User: The target is ribosome-binding factor A from a candidate division WOR-3 bacterium. What does its site offer a 72-residue minibinder?

Target sequence: MQHRDKRVADAIKDSVAKIVVSELSDPKIGFVTVTRCHISRDLKNATVYFSILGDETTQKQTFEHLQGARGYIRRRLGQMVVFRVLPELRFALDDMLAHEMHINEIISDLHRNEPGELD

Starting binder: SKIEFLERLFAKANPGEALDIIYIVYLRLKTAVEDSRRGRRALRRAARQVERALRRGDRRRAFRALMEVMAQ

In silico complex, binder last:
Amino acid sequence: MQHRDKRVADAIKDSVAKIVVSELSDPKIGFVTVTRCHISRDLKNATVYFSILGDETTQKQTFEHLQGARGYIRRRLGQMVVFRVLPELRFALDDMLAHEMHINEIISDLHRNEPGELD
Amino acid sequence: SKIEFLERLFAKANPGEALDIIYIVYLRLKTAVEDSRRGRRALRRAARQVERALRRGDRRRAFRALMEVMAQ
Repeated sequence: MQHRDKRVADAIKDSVAKIVVSELSDPKIGFVTVTRCHISRDLKNATVYFSILGDETTQKQTFEHLQGARGYIRRRLGQMVVFRVLPELRFALDDMLAHEMHINEIISDLHRNEPGELD
Repeated sequence: SKIEFLERLFAKANPGEALDIIYIVYLRLKTAVEDSRRGRRALRRAARQVERALRRGDRRRAFRALMEVMAQ
């Protein structure tokens, strides 16, 4: 795995998450979280994975809304991050969450990039 | 409200679903507080509470720590 691929995928994940939280505040959208992103090796295609809390109807409606906003999200992504080529975005539901891995991710995140980690 | 929605969802959750909810809410809050020093500090404090609670199997306490941040 190339370190560049991980940095690009993380930048896309973080930027799309911010766009969703800050700019897509439709009351009919369920509770949406970006969980991960996969970038192709040529850096031209990114898949952004979402988790949507709610019943099946809410999940369907929310995912359709996200799909309809894909062009807007891609344009905003290009304004937030400098890419050699702005990747095409695909959206998918994250159905591979592993419960124990979630605890480890929270703990790992606490230790990453925290200036007060030594507190 | 989002808090009432999440509380109802958590109340119905089995143990695995409860962990999923805690993680998903944490990730959302991390994004929401990204540009706020006060918010980042509050979330870091809550995340330490989450870690301690989950080590003891107390998922409800972990969830409430995150709801307190969300209410701010």

Reply: The target presents a strand surface carrying Phe31, Thr33 and Leu53, and a helix carrying Ile103, Ile106, Asp109 and Leu110. The binder's helix 2 reaches both. All structures and outcomes here come from computation, and none from measurement.

User: What does R28H do in the first trial?

Reply: It ranks far better and becomes the working design. In binder helix 2, Arg28 lies against target Val21 and Phe31 and hydrogen-bonds to the Val32 backbone. Histidine keeps that bond and the Phe31 contact, trading Val21 for Thr33. A compact ring may fit this strand better than a long, flexible chain.

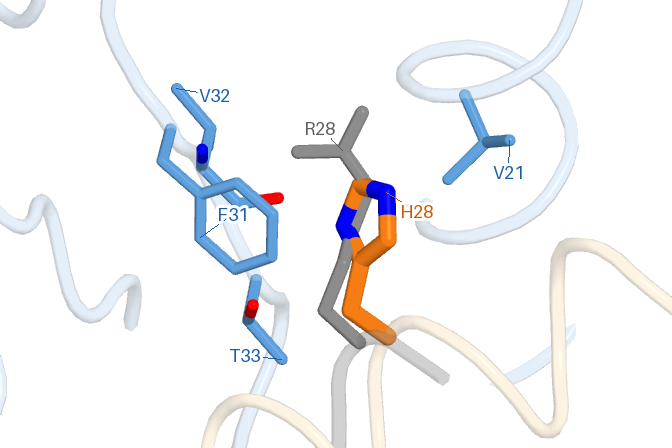
R28H beside target Val21, Phe31, Val32 and Thr33, with the old side chain gray, the new one orange and target residues blue. In every panel, a dashed line is a polar contact in that particular model; the description keeps to bonds found in a majority of the models.

User: How about Y26L+M70Y?

Reply: The pair underperforms heavily in silico and is dropped. In helix 2, binder Tyr26 touches target Leu110 and Asn113 and bonds to the latter's backbone. Leucine, lacking a hydroxyl, meets target Ile106 instead, and the pose shifts. Position 70 in helix 4 touches target Phe31 either way, which casts suspicion on Y26L without isolating it.

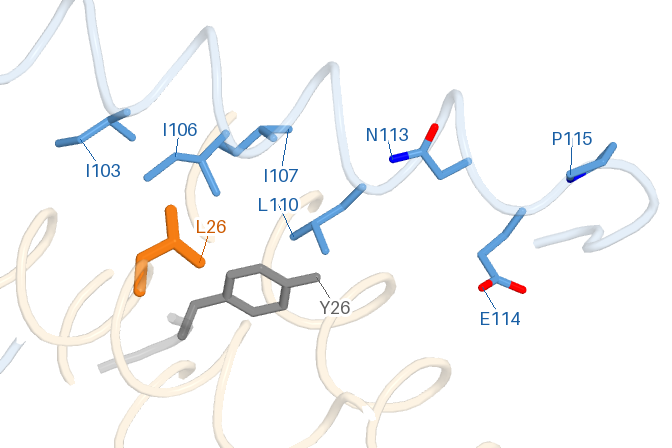
Y26L near target Ile106, Leu110 and Asn113.

User: And F5L+I21Y?

Reply: This is predicted to improve binding, and both changes are kept. In helix 1, Leu5 only grazes target Leu53 and Gly54, where Phe5 rested. In helix 2, Tyr21 settles against target Leu53, which Ile21 hardly reached. Binder Lys2 also gains a hydrogen bond to the target's Ile29 backbone. One ring may be taking over from another, though neither change can be credited alone.

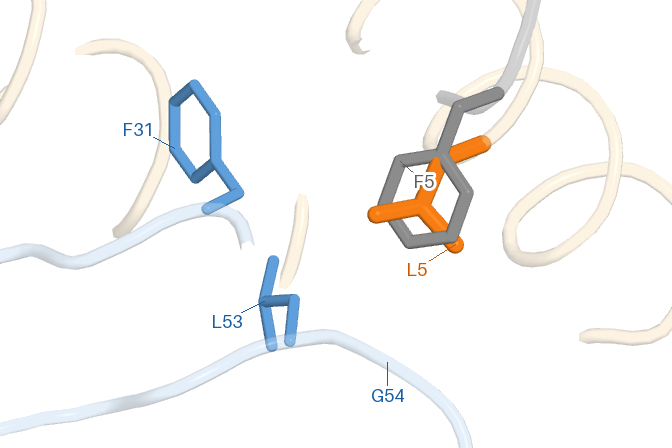
F5L with target Phe31, Leu53 and Gly54.

User: What happens with V25K?

Reply: It ranks far worse, so valine stays. Binder Val25, in helix 2, sits against target Phe31, while the lysine variant cannot be placed reliably. Burying a charge beside that aromatic ring is plausibly costly.

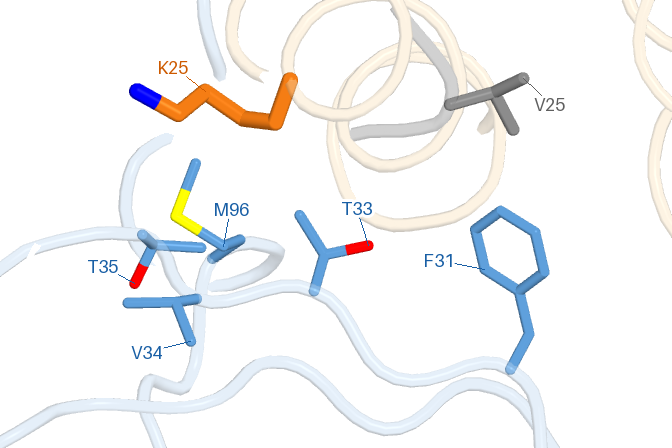
V25K laid onto the earlier design's pose, near target Phe31, Thr33 and Met96.

User: Does L5Q matter?

Reply: It ranks about the same and is not adopted. Binder Leu5 skims target Phe31, Leu53 and Gly54, and glutamine makes no lasting contact. This position now seems peripheral enough to tolerate a polar group.

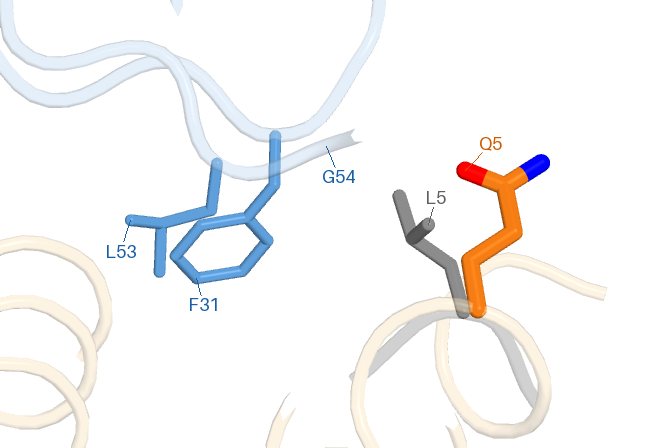
L5Q beside target Phe31, Leu53 and Gly54.

User: What about V50A?

Reply: The change is computed to be unfavorable and is set aside. Val50 in binder helix 3 leans on target Leu110, a contact alanine loses. It is probably too short to cover that hydrophobic side chain.

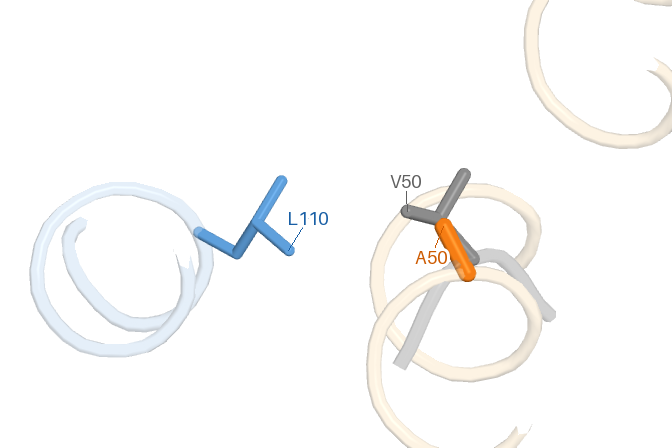
V50A with target Leu110.

User: How does Y23H fare?

Reply: It underperforms in silico, so tyrosine remains. Either residue at this helix 2 position touches target Met101, Ile106 and Asp109 and hydrogen-bonds to Asp109, so the local contacts do not explain the result. Indirect effects may contribute: binder Tyr26 loses its hold on target Asn113, and binder Lys30 comes near the similarly charged target Arg112.

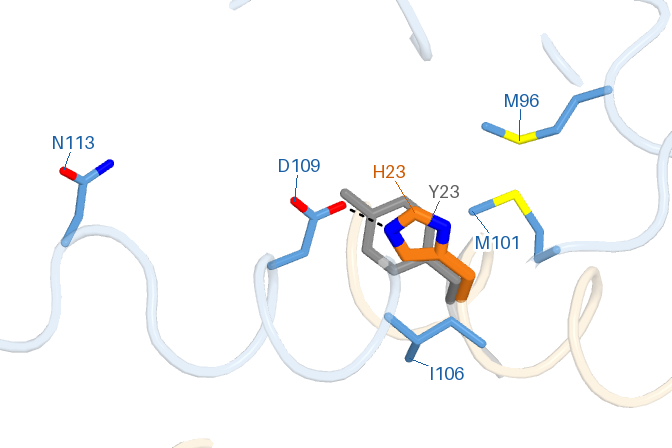
Y23H among target Met101, Ile106 and Asp109.

User: What comes of I24V+R48P?

Reply: Together they rank worse, and neither is kept. In helix 2, Val24 retains isoleucine's contacts with target Thr33, Ser51 and Leu53, adding Phe31 and a backbone hydrogen bond to Thr33. Binder position 48 has no stable partner before or after. Proline there could disturb helix 3, but the trial cannot separate the changes.

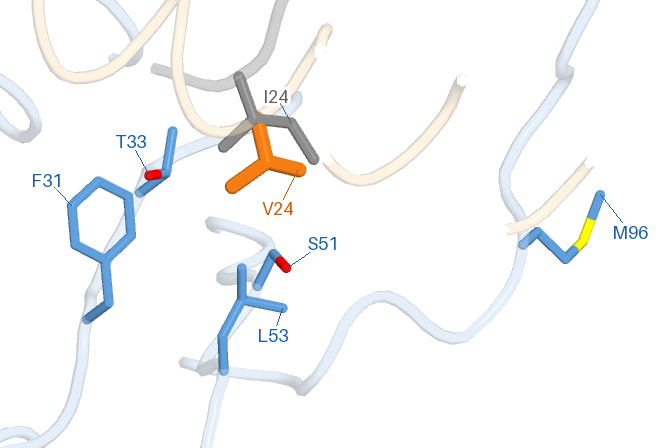
I24V near target Phe31, Thr33, Ser51 and Leu53.

User: And Y26W+L27D?

Reply: This helix 2 pair is predicted to destabilize the complex greatly and is discarded. Tryptophan still meets target Leu110, but bonds to Asp109 in place of the Asn113 backbone. Binder position 27 only brushes target Thr33 as leucine, and Thr33 and Val34 as aspartate. The bulkier ring, an uncompensated charge near the strand, or both could be responsible.

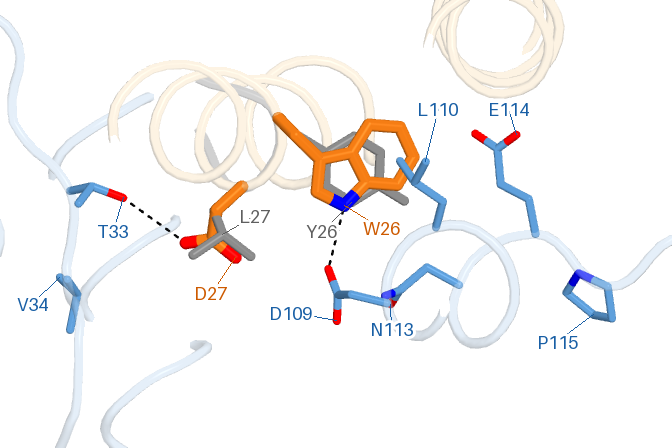
Y26W+L27D with target Thr33, Val34, Asp109, Leu110 and Asn113.

User: What does L6P+R59E do?

Reply: It ranks far worse, leaving the working design unchanged. Binder position 6 still touches target Phe31, while position 59 in helix 4 loses a faint contact with target Ile103. Binder Lys2 also lets go of target Ile29 and Phe31. That would fit proline distorting helix 1, although the charge reversal may matter too.

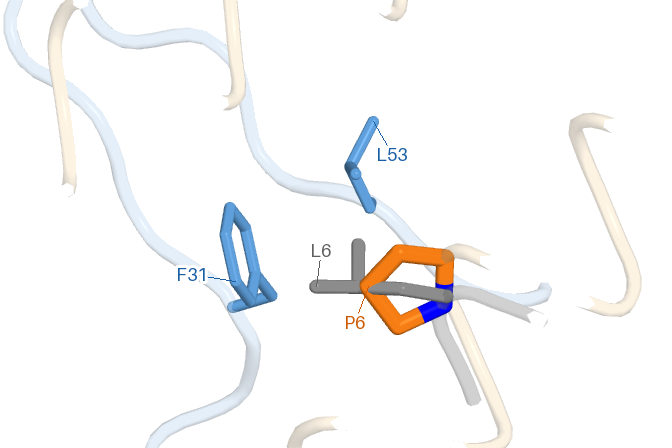
L6P beside target Phe31 and Leu53.

User: How about K30S+L54Y?

Reply: The combination is predicted to impair binding and is not retained. In helix 2, serine loses lysine's contact with target Asn113. In helix 3, tyrosine meets target Ile103, whereas leucine met Ile106. Binder Leu19 loses target Ile106 as well, so poorer coverage of that residue is one possible cause.

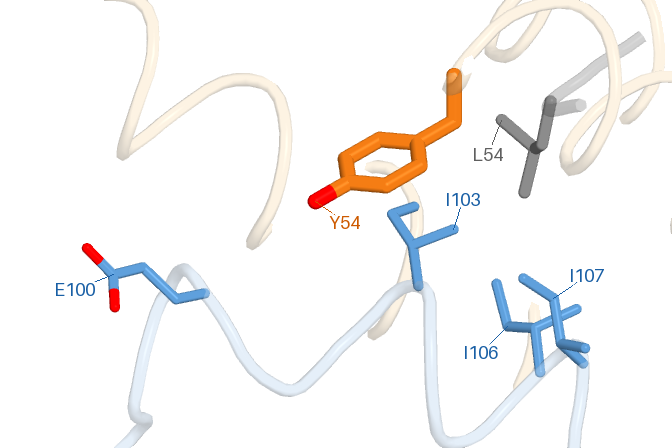
L54Y near target Ile103, Ile106 and Ile107.

User: What is the result for L9V+V25I?

Reply: It outperforms the working design in silico, and both changes carry forward. In helix 1, shortening Leu9 to valine leaves only a light touch on target Leu53 and Gly54. Binder Ile25 keeps valine's contact with target Phe31 and extends to Leu53. Elsewhere, binder Asp20 bonds to the target's Met101 backbone. Isoleucine's extra carbon may fill the hydrophobic patch better, though its effect is not isolated.

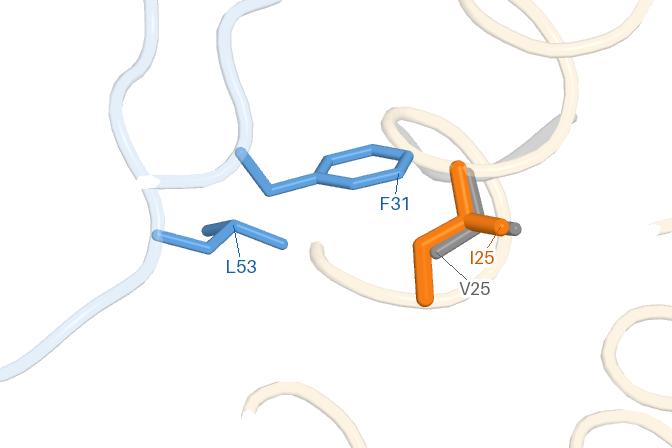
V25I with target Phe31 and Leu53.

User: And K12G+N14S?

Reply: The pair is computed to be roughly neutral and is left out. Binder positions 12, in helix 1, and 14, in the following loop, make no persistent target contact in either form, which probably explains their tolerance.

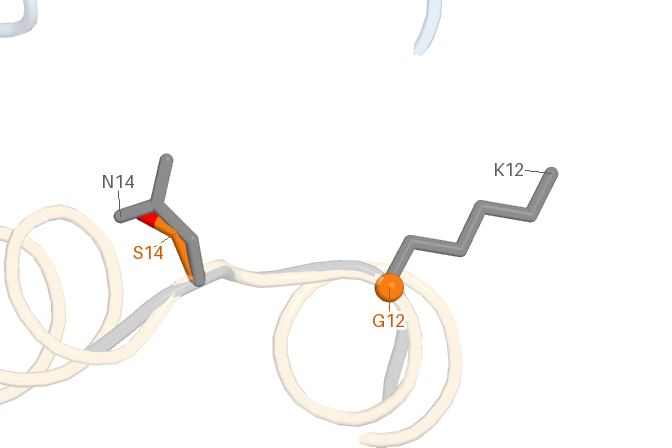
K12G+N14S, with no target residue close enough to be drawn.

User: What happens with R37I+R40H?

Reply: It ranks far worse, so both arginines stay. From binder helix 3, Arg37 lies along target Leu118, and Arg40 along target Pro115 and Gly116. The variant has no dependable pose to interpret, but these long side chains may help hold that target loop.

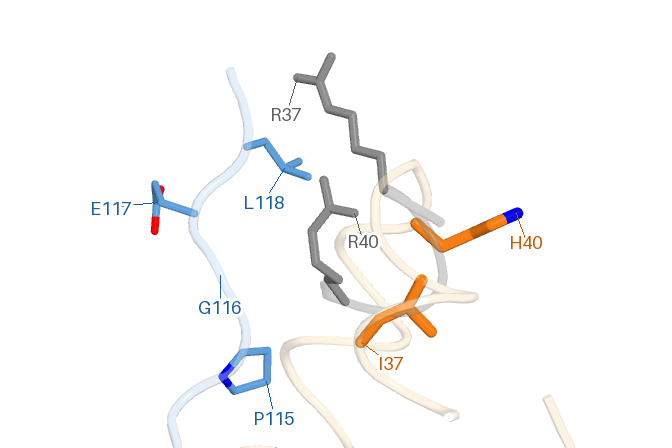
R37I+R40H laid onto the earlier design's pose, near target Pro115, Gly116 and Leu118.

User: How does Y26M+H28Q compare?

Reply: It is computed to be highly unfavorable and is dropped. Binder Met26 leaves target Leu110 and Asn113 for Ile106, as leucine did, and the pose again moves. Binder Gln28 still touches target Val21, Phe31 and Thr33 but lacks histidine's bond to the Val32 backbone. Losing hydrogen bonds at both positions may let helix 2 slip.

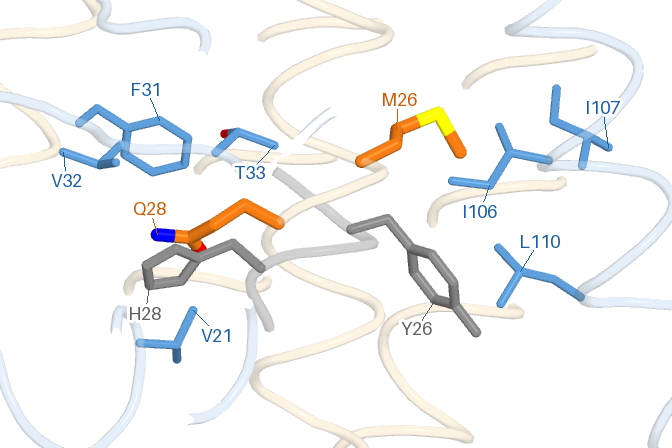
Y26M+H28Q among target Val21, Phe31, Val32, Thr33, Ile106 and Leu110.

User: What about L54F?

Reply: It underperforms in silico, and leucine stays. Like tyrosine at this helix 3 position, phenylalanine switches from target Ile106 to Ile103, and binder Leu19 again loses target Ile106. As a lone change, it suggests more directly that an aromatic ring fits less well here.

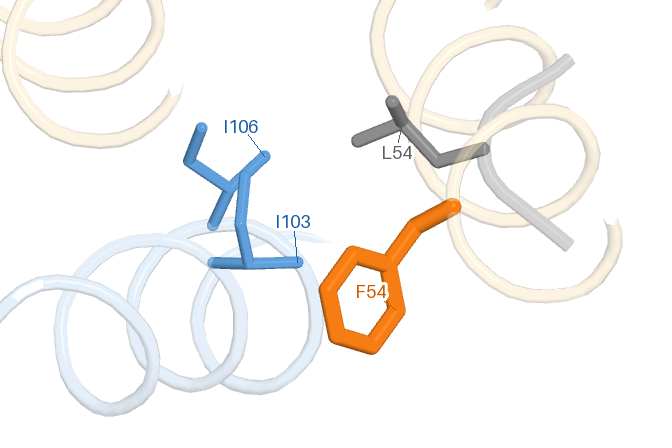
L54F beside target Ile103 and Ile106.

User: Which design is best overall?

Reply: The one carrying F5L+L9V+I21Y+V25I+R28H. It ranks far better than the start, and its interface is predicted with confidence.

Final binder: SKIELLERVFAKANPGEALDYIYIIYLHLKTAVEDSRRGRRALRRAARQVERALRRGDRRRAFRALMEVMAQ

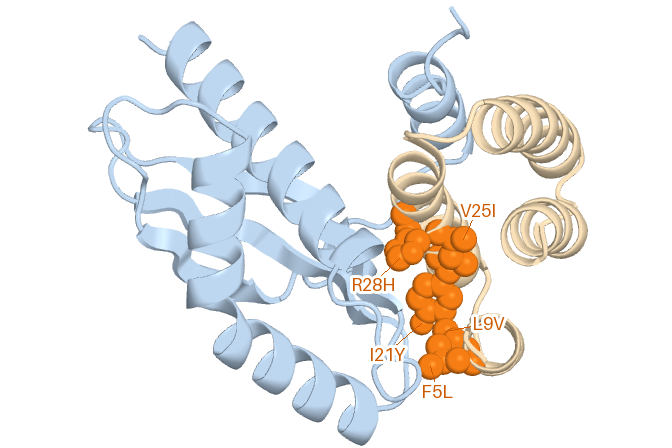
The final complex, with the target pale blue, the binder pale orange and side chains that differ from the start as orange spheres.

User: So what does this target want from a binder?

Reply: The predictions favor a helix 2 that combines hydrophobic packing with hydrogen bonds to the target's backbone. Facing the target's strands, that means histidine at binder position 28, bonded to target Val32, with binder Tyr21, Ile24 and Ile25 covering the surface around target Phe31, Thr33 and Leu53. Facing the target's helix, they favor tyrosines at binder positions 23 and 26, bonded to target Asp109 and Asn113.

In binder helix 3, they favor aliphatic Val50 and Leu54 against target Leu110 and Ile106, and arginines at 37 and 40 along the target's loop. Binder positions 5, 12 and 14 appear tolerant.

Single changes argue against lysine at 25, histidine at 23, alanine at 50 and phenylalanine at 54. Putting proline in a helix, replacing binder Tyr26 or removing the arginines at 37 and 40 also looks unfavorable, though that evidence comes only from paired changes.